# Reviewing nanobody mutations against a Bacillota DUF3870 protein

This site asks a binder to cover hydrophobic strand residues and loop tyrosines while satisfying the acidic and basic side chains scattered among them. The target is a DUF3870 domain-containing protein from Bacillota, and the binder is a 125-residue nanobody. All structures and binding effects described here are computed predictions, not laboratory measurements.

Target sequence: MKTLIVAGHARLPGGMAAKSLYETITITAEVDRKYGVIIEASCTLATEHARTYFSSLLKGYSLQDGLEEPLEEIRTRYLGKAGNALESALKDLYKQYQQVNS

Starting nanobody: QVQLVESGGGVVQTGDSLMLSCTVSGHLSDDYLLGWFRQTPRKQREFVAAISSEGDTTIYGNSVKGRFTVSRDNAKNMVYLRMNSLKPEDTAVYFCAVRDFSYGRSDSRKVYDYWGQGTQVTVSS

Computed backbone of the complex, before any changes:
Amino acid sequence: MKTLIVAGHARLPGGMAAKSLYETITITAEVDRKYGVIIEASCTLATEHARTYFSSLLKGYSLQDGLEEPLEEIRTRYLGKAGNALESALKDLYKQYQQVNS
Amino acid sequence: QVQLVESGGGVVQTGDSLMLSCTVSGHLSDDYLLGWFRQTPRKQREFVAAISSEGDTTIYGNSVKGRFTVSRDNAKNMVYLRMNSLKPEDTAVYFCAVRDFSYGRSDSRKVYDYWGQGTQVTVSS
Repeated sequence: MKTLIVAGHARLPGGMAAKSLYETITITAEVDRKYGVIIEASCTLATEHARTYFSSLLKGYSLQDGLEEPLEEIRTRYLGKAGNALESALKDLYKQYQQVNS
Repeated sequence: QVQLVESGGGVVQTGDSLMLSCTVSGHLSDDYLLGWFRQTPRKQREFVAAISSEGDTTIYGNSVKGRFTVSRDNAKNMVYLRMNSLKPEDTAVYFCAVRDFSYGRSDSRKVYDYWGQGTQVTVSS
């Protein structure tokens, strides 16, 4: 197998009303080992359309090049309440990627 | 200098197949990714597909997965995009582009390093 999965997590806003209602958002990305290019991505957004759209923003980017372009895609194209959480989860994912390659 | 030239675009009908070619000239390293992108007037540029220099990594955009196939001919220095089951929403200018991983990035953008001029694909209903 020539790929690996990296994941990142962040809290969703407004999930603090009760302990059992606390939620996180998770991003997963399957990347090729050689170039760090995102082959597949997914997240825990509630709708399939949102998950598929999110994936389309990331596919083809290389994590070796950092996050500037993927973060800008999220900021400009995702207008839902989870936008900040998606950015934070992607930054967490990048930390995991850097630990494997540093 | 690396130059990329797309060919094979045209006007086809819904359900048809079409094959685009990207001819690569100039010197590339052993480690590159060749990607296909498309642009319509209404939308931002969209990632379509990519293939690594050795052909062992292929990536497909969600809207084309299962319908499009990217392949390469190392002897001719060409990369192909076979487009099956074409739909009107596939109408766009298609660009090939290369990211050369031996090349350090002086530009903070992670977009591909070299781009072709594009070829028009029009799918009529």

Numbering is sequential along each chain rather than following an antibody scheme. Every mutation is in the binder, and each trial builds on the current lead, the best design so far.

## Trial 1: L33V

L33 in CDR1 rests against target V37. With L33V in place, predicted binding is stronger than for the starting design.

The valine lies against target Y35 instead. Binder S53 and E54 gain hydrogen bonds to that tyrosine, and binder T57 reaches target I39. The shorter side chain may let CDR1 and CDR2 settle around the ring. L33V is carried forward.

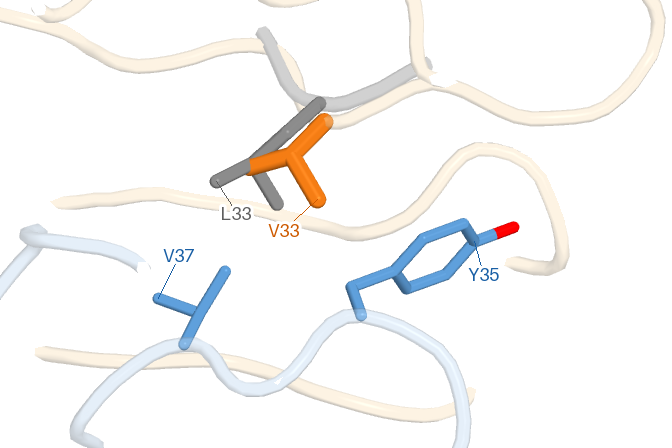
L33V beside target Y35 and V37, with the old side chain gray, the new one orange and target residues blue. Each close-up shows one of several predicted models, with close polar atoms joined by dashes; the discussion ignores those that don't recur across predictions.

## Trial 2: Y32N, D107L, V111R and Y112F

Y32 in CDR1 grazes target Y35. In CDR3, D107 has no steady partner, V111 contacts target Y61 and E69, and Y112 hydrogen-bonds to the target's G60 backbone. Against the target, this variant is predicted to perform far worse than the current lead.

No reliable complex emerges, so the loss cannot be traced to a particular mutation.

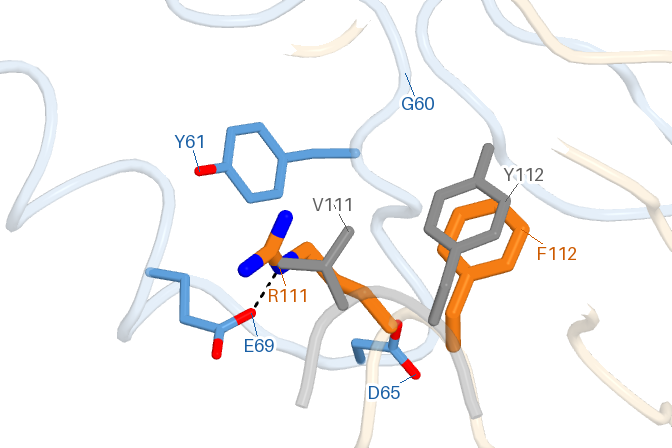
V111R and Y112F with target G60, Y61, D65 and E69.

## Trial 3: S53K

S53 in CDR2 hydrogen-bonds to target Y35. S53K pushes predicted binding sharply downward.

The nanobody's placement becomes uncertain. A long, charged lysine probably fits poorly where a small hydroxyl meets the tyrosine.

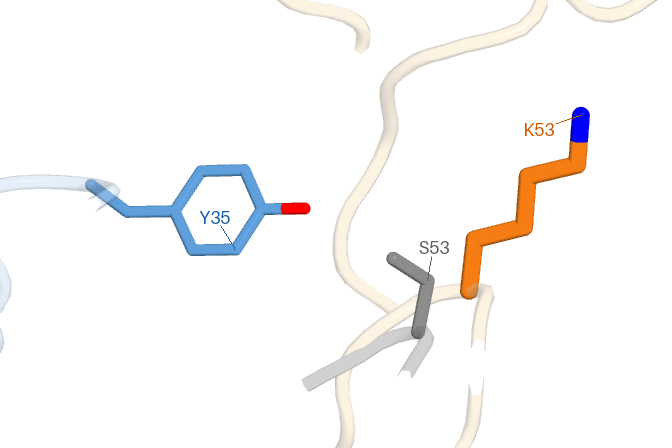
S53K next to target Y35.

## Trial 4: V33L and Y112F

V33 touches target Y35, while Y112 bonds to the target's G60 backbone. The double variant is modelled to engage the target far less strongly than the current lead does.

Leucine returns to target V37, and binder S53 and E54 lose their hydrogen bonds to target Y35. F112, lacking the hydroxyl, holds no steady contact. Either mutation could account for the decline.

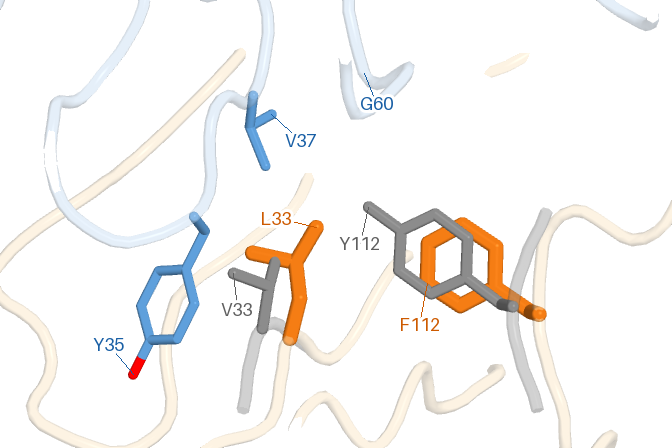
V33L and Y112F with target Y35, V37 and G60.

## Trial 5: F101W

F101 in CDR3 sits against target Y35 and S62. With F101W in place, computed binding is much weaker than for the current lead.

There is no dependable pose to inspect. The larger indole may be hard to accommodate with the surrounding binder residues as they stand.

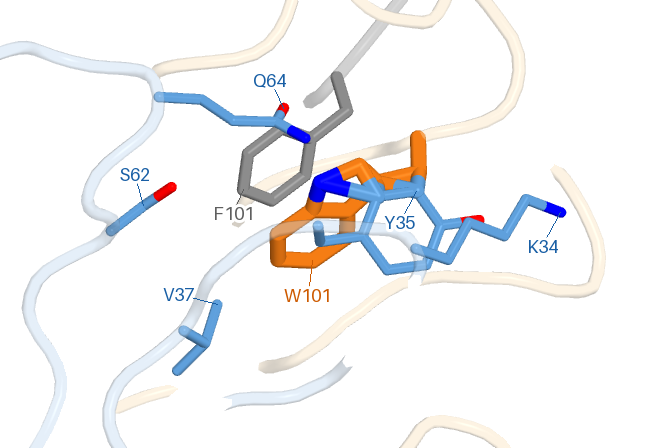
F101W among target K34, Y35, V37, S62 and Q64.

## Trial 6: D31E, Y32W, F101L and V111R

D31 in CDR1 forms a salt bridge with target K34 and a hydrogen bond to target Y35, which binder Y32 brushes. F101 contacts target Y35 and S62, and V111 meets target Y61 and E69. In the prediction, this variant performs far worse than the current lead.

Its binding geometry is unresolved. Changing several neighbors of target Y35 together may disrupt the fit, but no mutation is isolated.

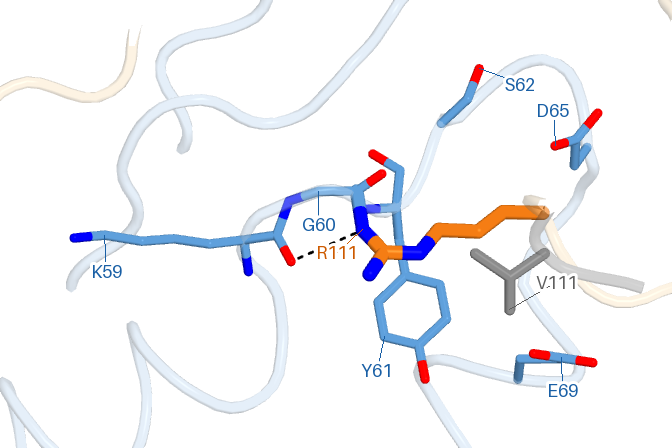
V111R near target K59, G60, Y61 and E69.

## Trial 7: I59L

I59 in CDR2 covers the target's strand residues V37 and I39. I59L drives expected binding steeply down.

The variant yields no trustworthy complex. Because leucine matches isoleucine in size and hydrophobicity, the position of the branch seems to matter on this patch.

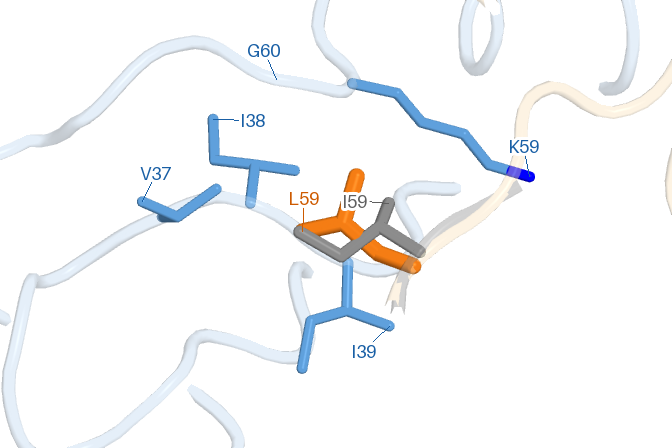
I59L with target V37, I38, I39, K59 and G60.

## Trial 8: D31R, T57R, R99H and R109H

D31 pairs with target K34, and T57 in CDR2 hydrogen-bonds to target D32 while touching target I39. In CDR3, R99 forms a salt bridge with target D65, and R109 skims target E68 and E69. The variant is predicted to engage the target much less strongly than the current lead.

New contacts cannot be assigned. Plausible costs include repulsion between R31 and target K34, crowding by R57, and a mostly neutral H99 replacing a charged partner.

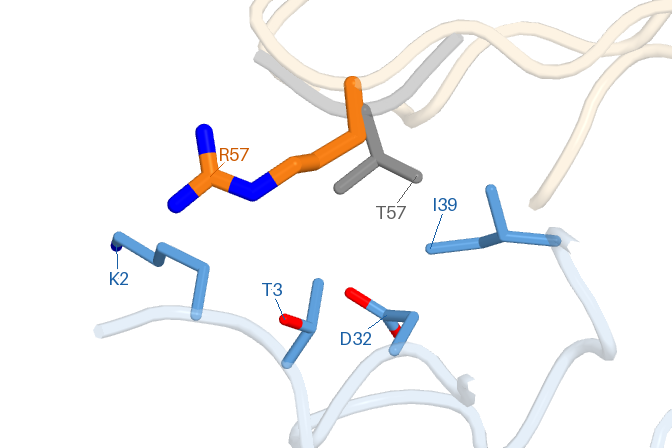
T57R, laid onto the earlier design's pose, with target K2, T3, D32 and I39.

## Trial 9: V33F and D56G

V33 contacts target Y35, and D56 in CDR2 forms a salt bridge with target K2. With both mutations in place, predicted binding is about the same as for the current lead.

F33 spans target Y35 and V37, and contacts appear elsewhere with target V37, K59 and R77. However, G56 only brushes target K2, binder S52 and S53 lose contacts with target Y35, and binder E54 loses its salt bridge to target K34. Gains and losses may cancel, and neither mutation is kept.

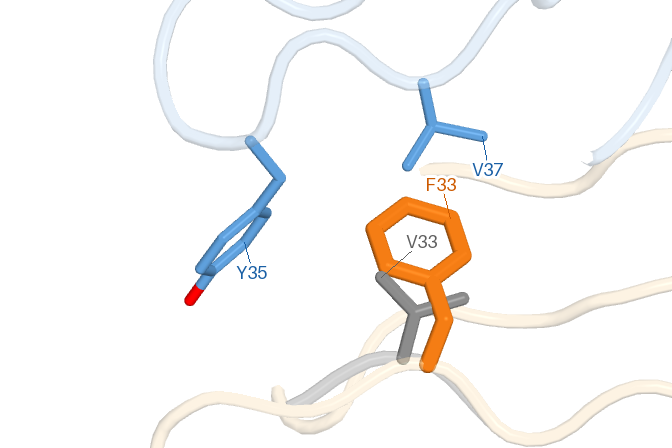
V33F beside target Y35 and V37.

## Trial 10: V111D

V111 lies against target Y61 and E69. Against the target, the V111D variant is computed to perform far worse than the current lead.

No convincing pose results. The likely problem is a carboxylate placed beside target E69, where like charges would repel.

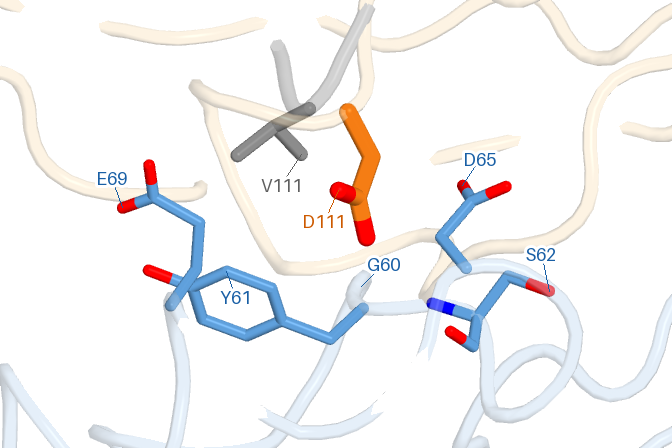
V111D, laid onto the earlier design's pose, with target Y61, D65 and E69.

## Trial 11: V33I and V111R

V33 touches target Y35, and V111 touches target Y61 and E69. Together, V33I and V111R push predicted binding upward.

I33 keeps target Y35 and adds target V37. R111 stays against target Y61 and hydrogen-bonds to the backbone of target K59, a residue that binder I59 now also contacts. Isoleucine plausibly extends valine's fit, while arginine offers both a nonpolar stem and a hydrogen-bonding tip. Their contributions cannot be separated, and both are carried forward.

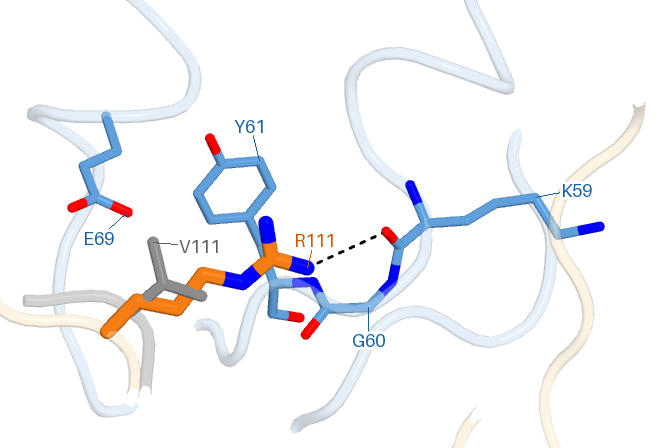
V111R with target K59, G60, Y61 and E69.

## Trial 12: R99K, F101I, D107P and R111K

Within CDR3, R99 pairs with target D65, F101 contacts target Y35 and S62, and R111 meets target K59 and Y61. D107 has no lasting contact. This variant is expected to engage the target far less strongly than the current lead does.

The complex is too uncertain to interpret. Both lysines preserve charge, so lost arginine geometry, the missing aromatic ring or a proline-constrained loop could be responsible.

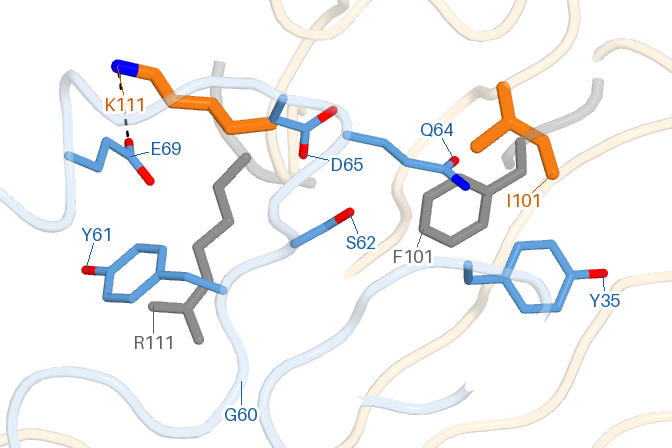
R111K and F101I with target Y35, Y61, S62 and E69.

## Trial 13: F101W, Y103F, D107L and R109G

In CDR3, F101 rests on target Y35 and S62, R109 forms a salt bridge with target E68, and Y103 and D107 lack steady partners. With these mutations in place, modelled binding is stronger than for the current lead.

W101 retains the packing and adds a hydrogen bond to target Q64, which phenylalanine's ring cannot supply. Binder S106 gains a backbone hydrogen bond to target D65. F103, L107 and G109 make no consistent contact. Since F101W alone fares badly in trial 5, its fit probably depends on these companions or on the mutations from trial 11. All four are carried forward.

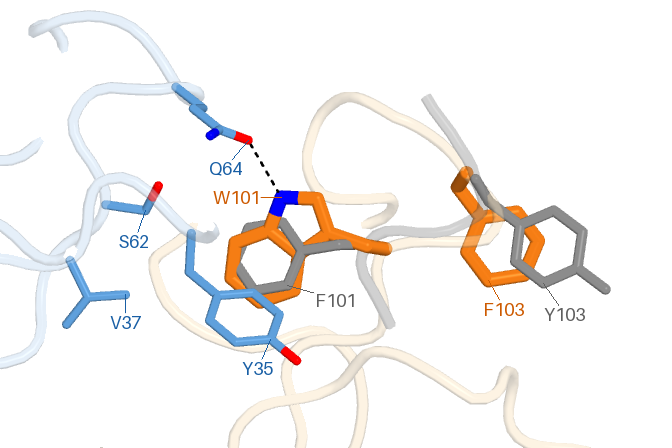
F101W and Y103F with target Y35, V37, S62 and Q64.

## Trial 14: Y32S, S53Q, R99Y and S106D

Y32 grazes target Y35, and S53 hydrogen-bonds to it. R99 and S106 hold target D65 through a salt bridge and a backbone hydrogen bond, respectively. The variant's predicted performance is far worse than the current lead's.

No credible arrangement is found. Removing a positive charge and adding a negative one near target D65 may contribute, as may enlarging binder S53.

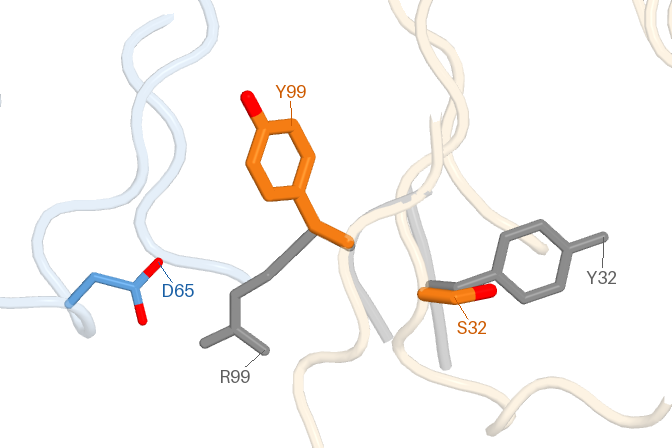
R99Y and Y32S, laid onto the earlier design's pose, with target D65.

## Trial 15: I33L and G104P

I33 spans target Y35 and V37, while G104 in CDR3 lightly touches target D65. The pair of mutations sends computed binding sharply downward.

L33 retains only target V37, binder S53 and E54 lose their hydrogen bonds to target Y35, and P104 has no stable contact. The resemblance to trial 4 implicates leucine, although proline may add its own cost.

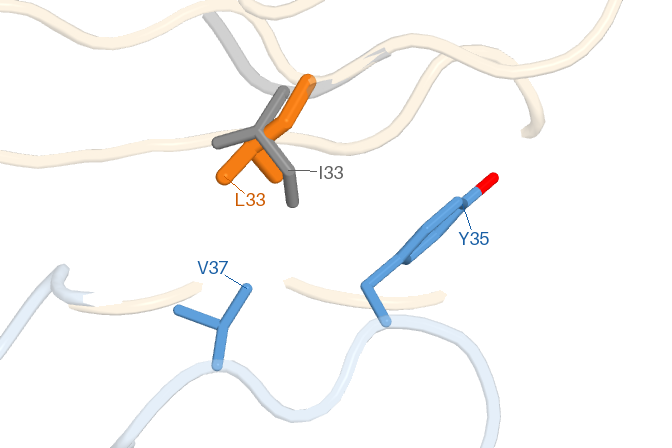
I33L beside target Y35 and V37.

## Trial 16: Y32N and I33L

Y32 brushes target Y35, and I33 covers target Y35 and V37. The variant is predicted to engage the target much less strongly than the current lead does.

N32 remains marginal, and L33 again touches only target V37. Binder W101 trades target S62 for target V37, and binder S106 loses its bond to target D65. Leucine is the recurring suspect, though Y32N is not cleared.

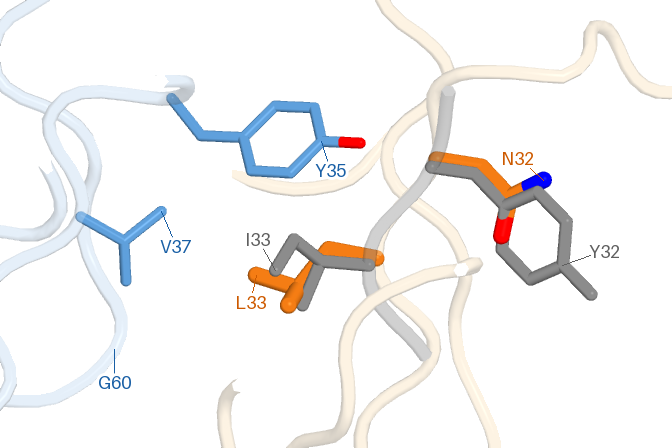
I33L and Y32N with target Y35, V37 and G60.

## The resulting design

The best design comes from trial 13 and carries L33I, F101W, Y103F, D107L, R109G and V111R relative to the start. Its predicted binding is far better than the starting nanobody's, with moderate confidence in the interface.

Final sequence: QVQLVESGGGVVQTGDSLMLSCTVSGHLSDDYILGWFRQTPRKQREFVAAISSEGDTTIYGNSVKGRFTVSRDNAKNMVYLRMNSLKPEDTAVYFCAVRDWSFGRSLSGKRYDYWGQGTQVTVSS

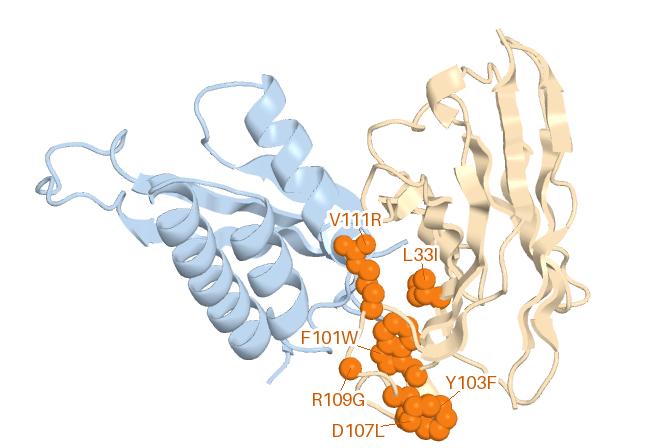
The whole final complex, with the target pale blue, the binder pale orange and side chains that differ from the start as orange spheres.

## What this target wants from a binder

The predictions favor a binder that surrounds target Y35, using D31, I33, S52, S53, E54 and W101. Binder position 33 does best with a beta-branched hydrophobic residue that reaches this ring. Position 53 appears to need a small hydrogen-bonding side chain, and position 101 an aromatic one, with tryptophan favored only in a suitable background. Binder I59 suits the hydrophobic patch at target V37 and I39.

Around that core, the favored design matches charges: binder D31 and E54 with target K34, binder K65 with target E40, and binder R99 with target D65. Binder R111 lies on target Y61 and, in the final complex, bonds to the target's L57 backbone, while binder Y112 bonds to the target's G60 backbone. The nanobody's framework residues Q44, F47, Y60 and N62 also make contacts but are untested.

The predictions argue against leucine at binder positions 33 and 59, lysine at 53 and aspartate at 111. Every variant replacing D31, R99 or Y112 also fares badly, though always with other mutations present. Such grouped losses are weaker evidence, since V111R appears in poor combinations as well as in the best design.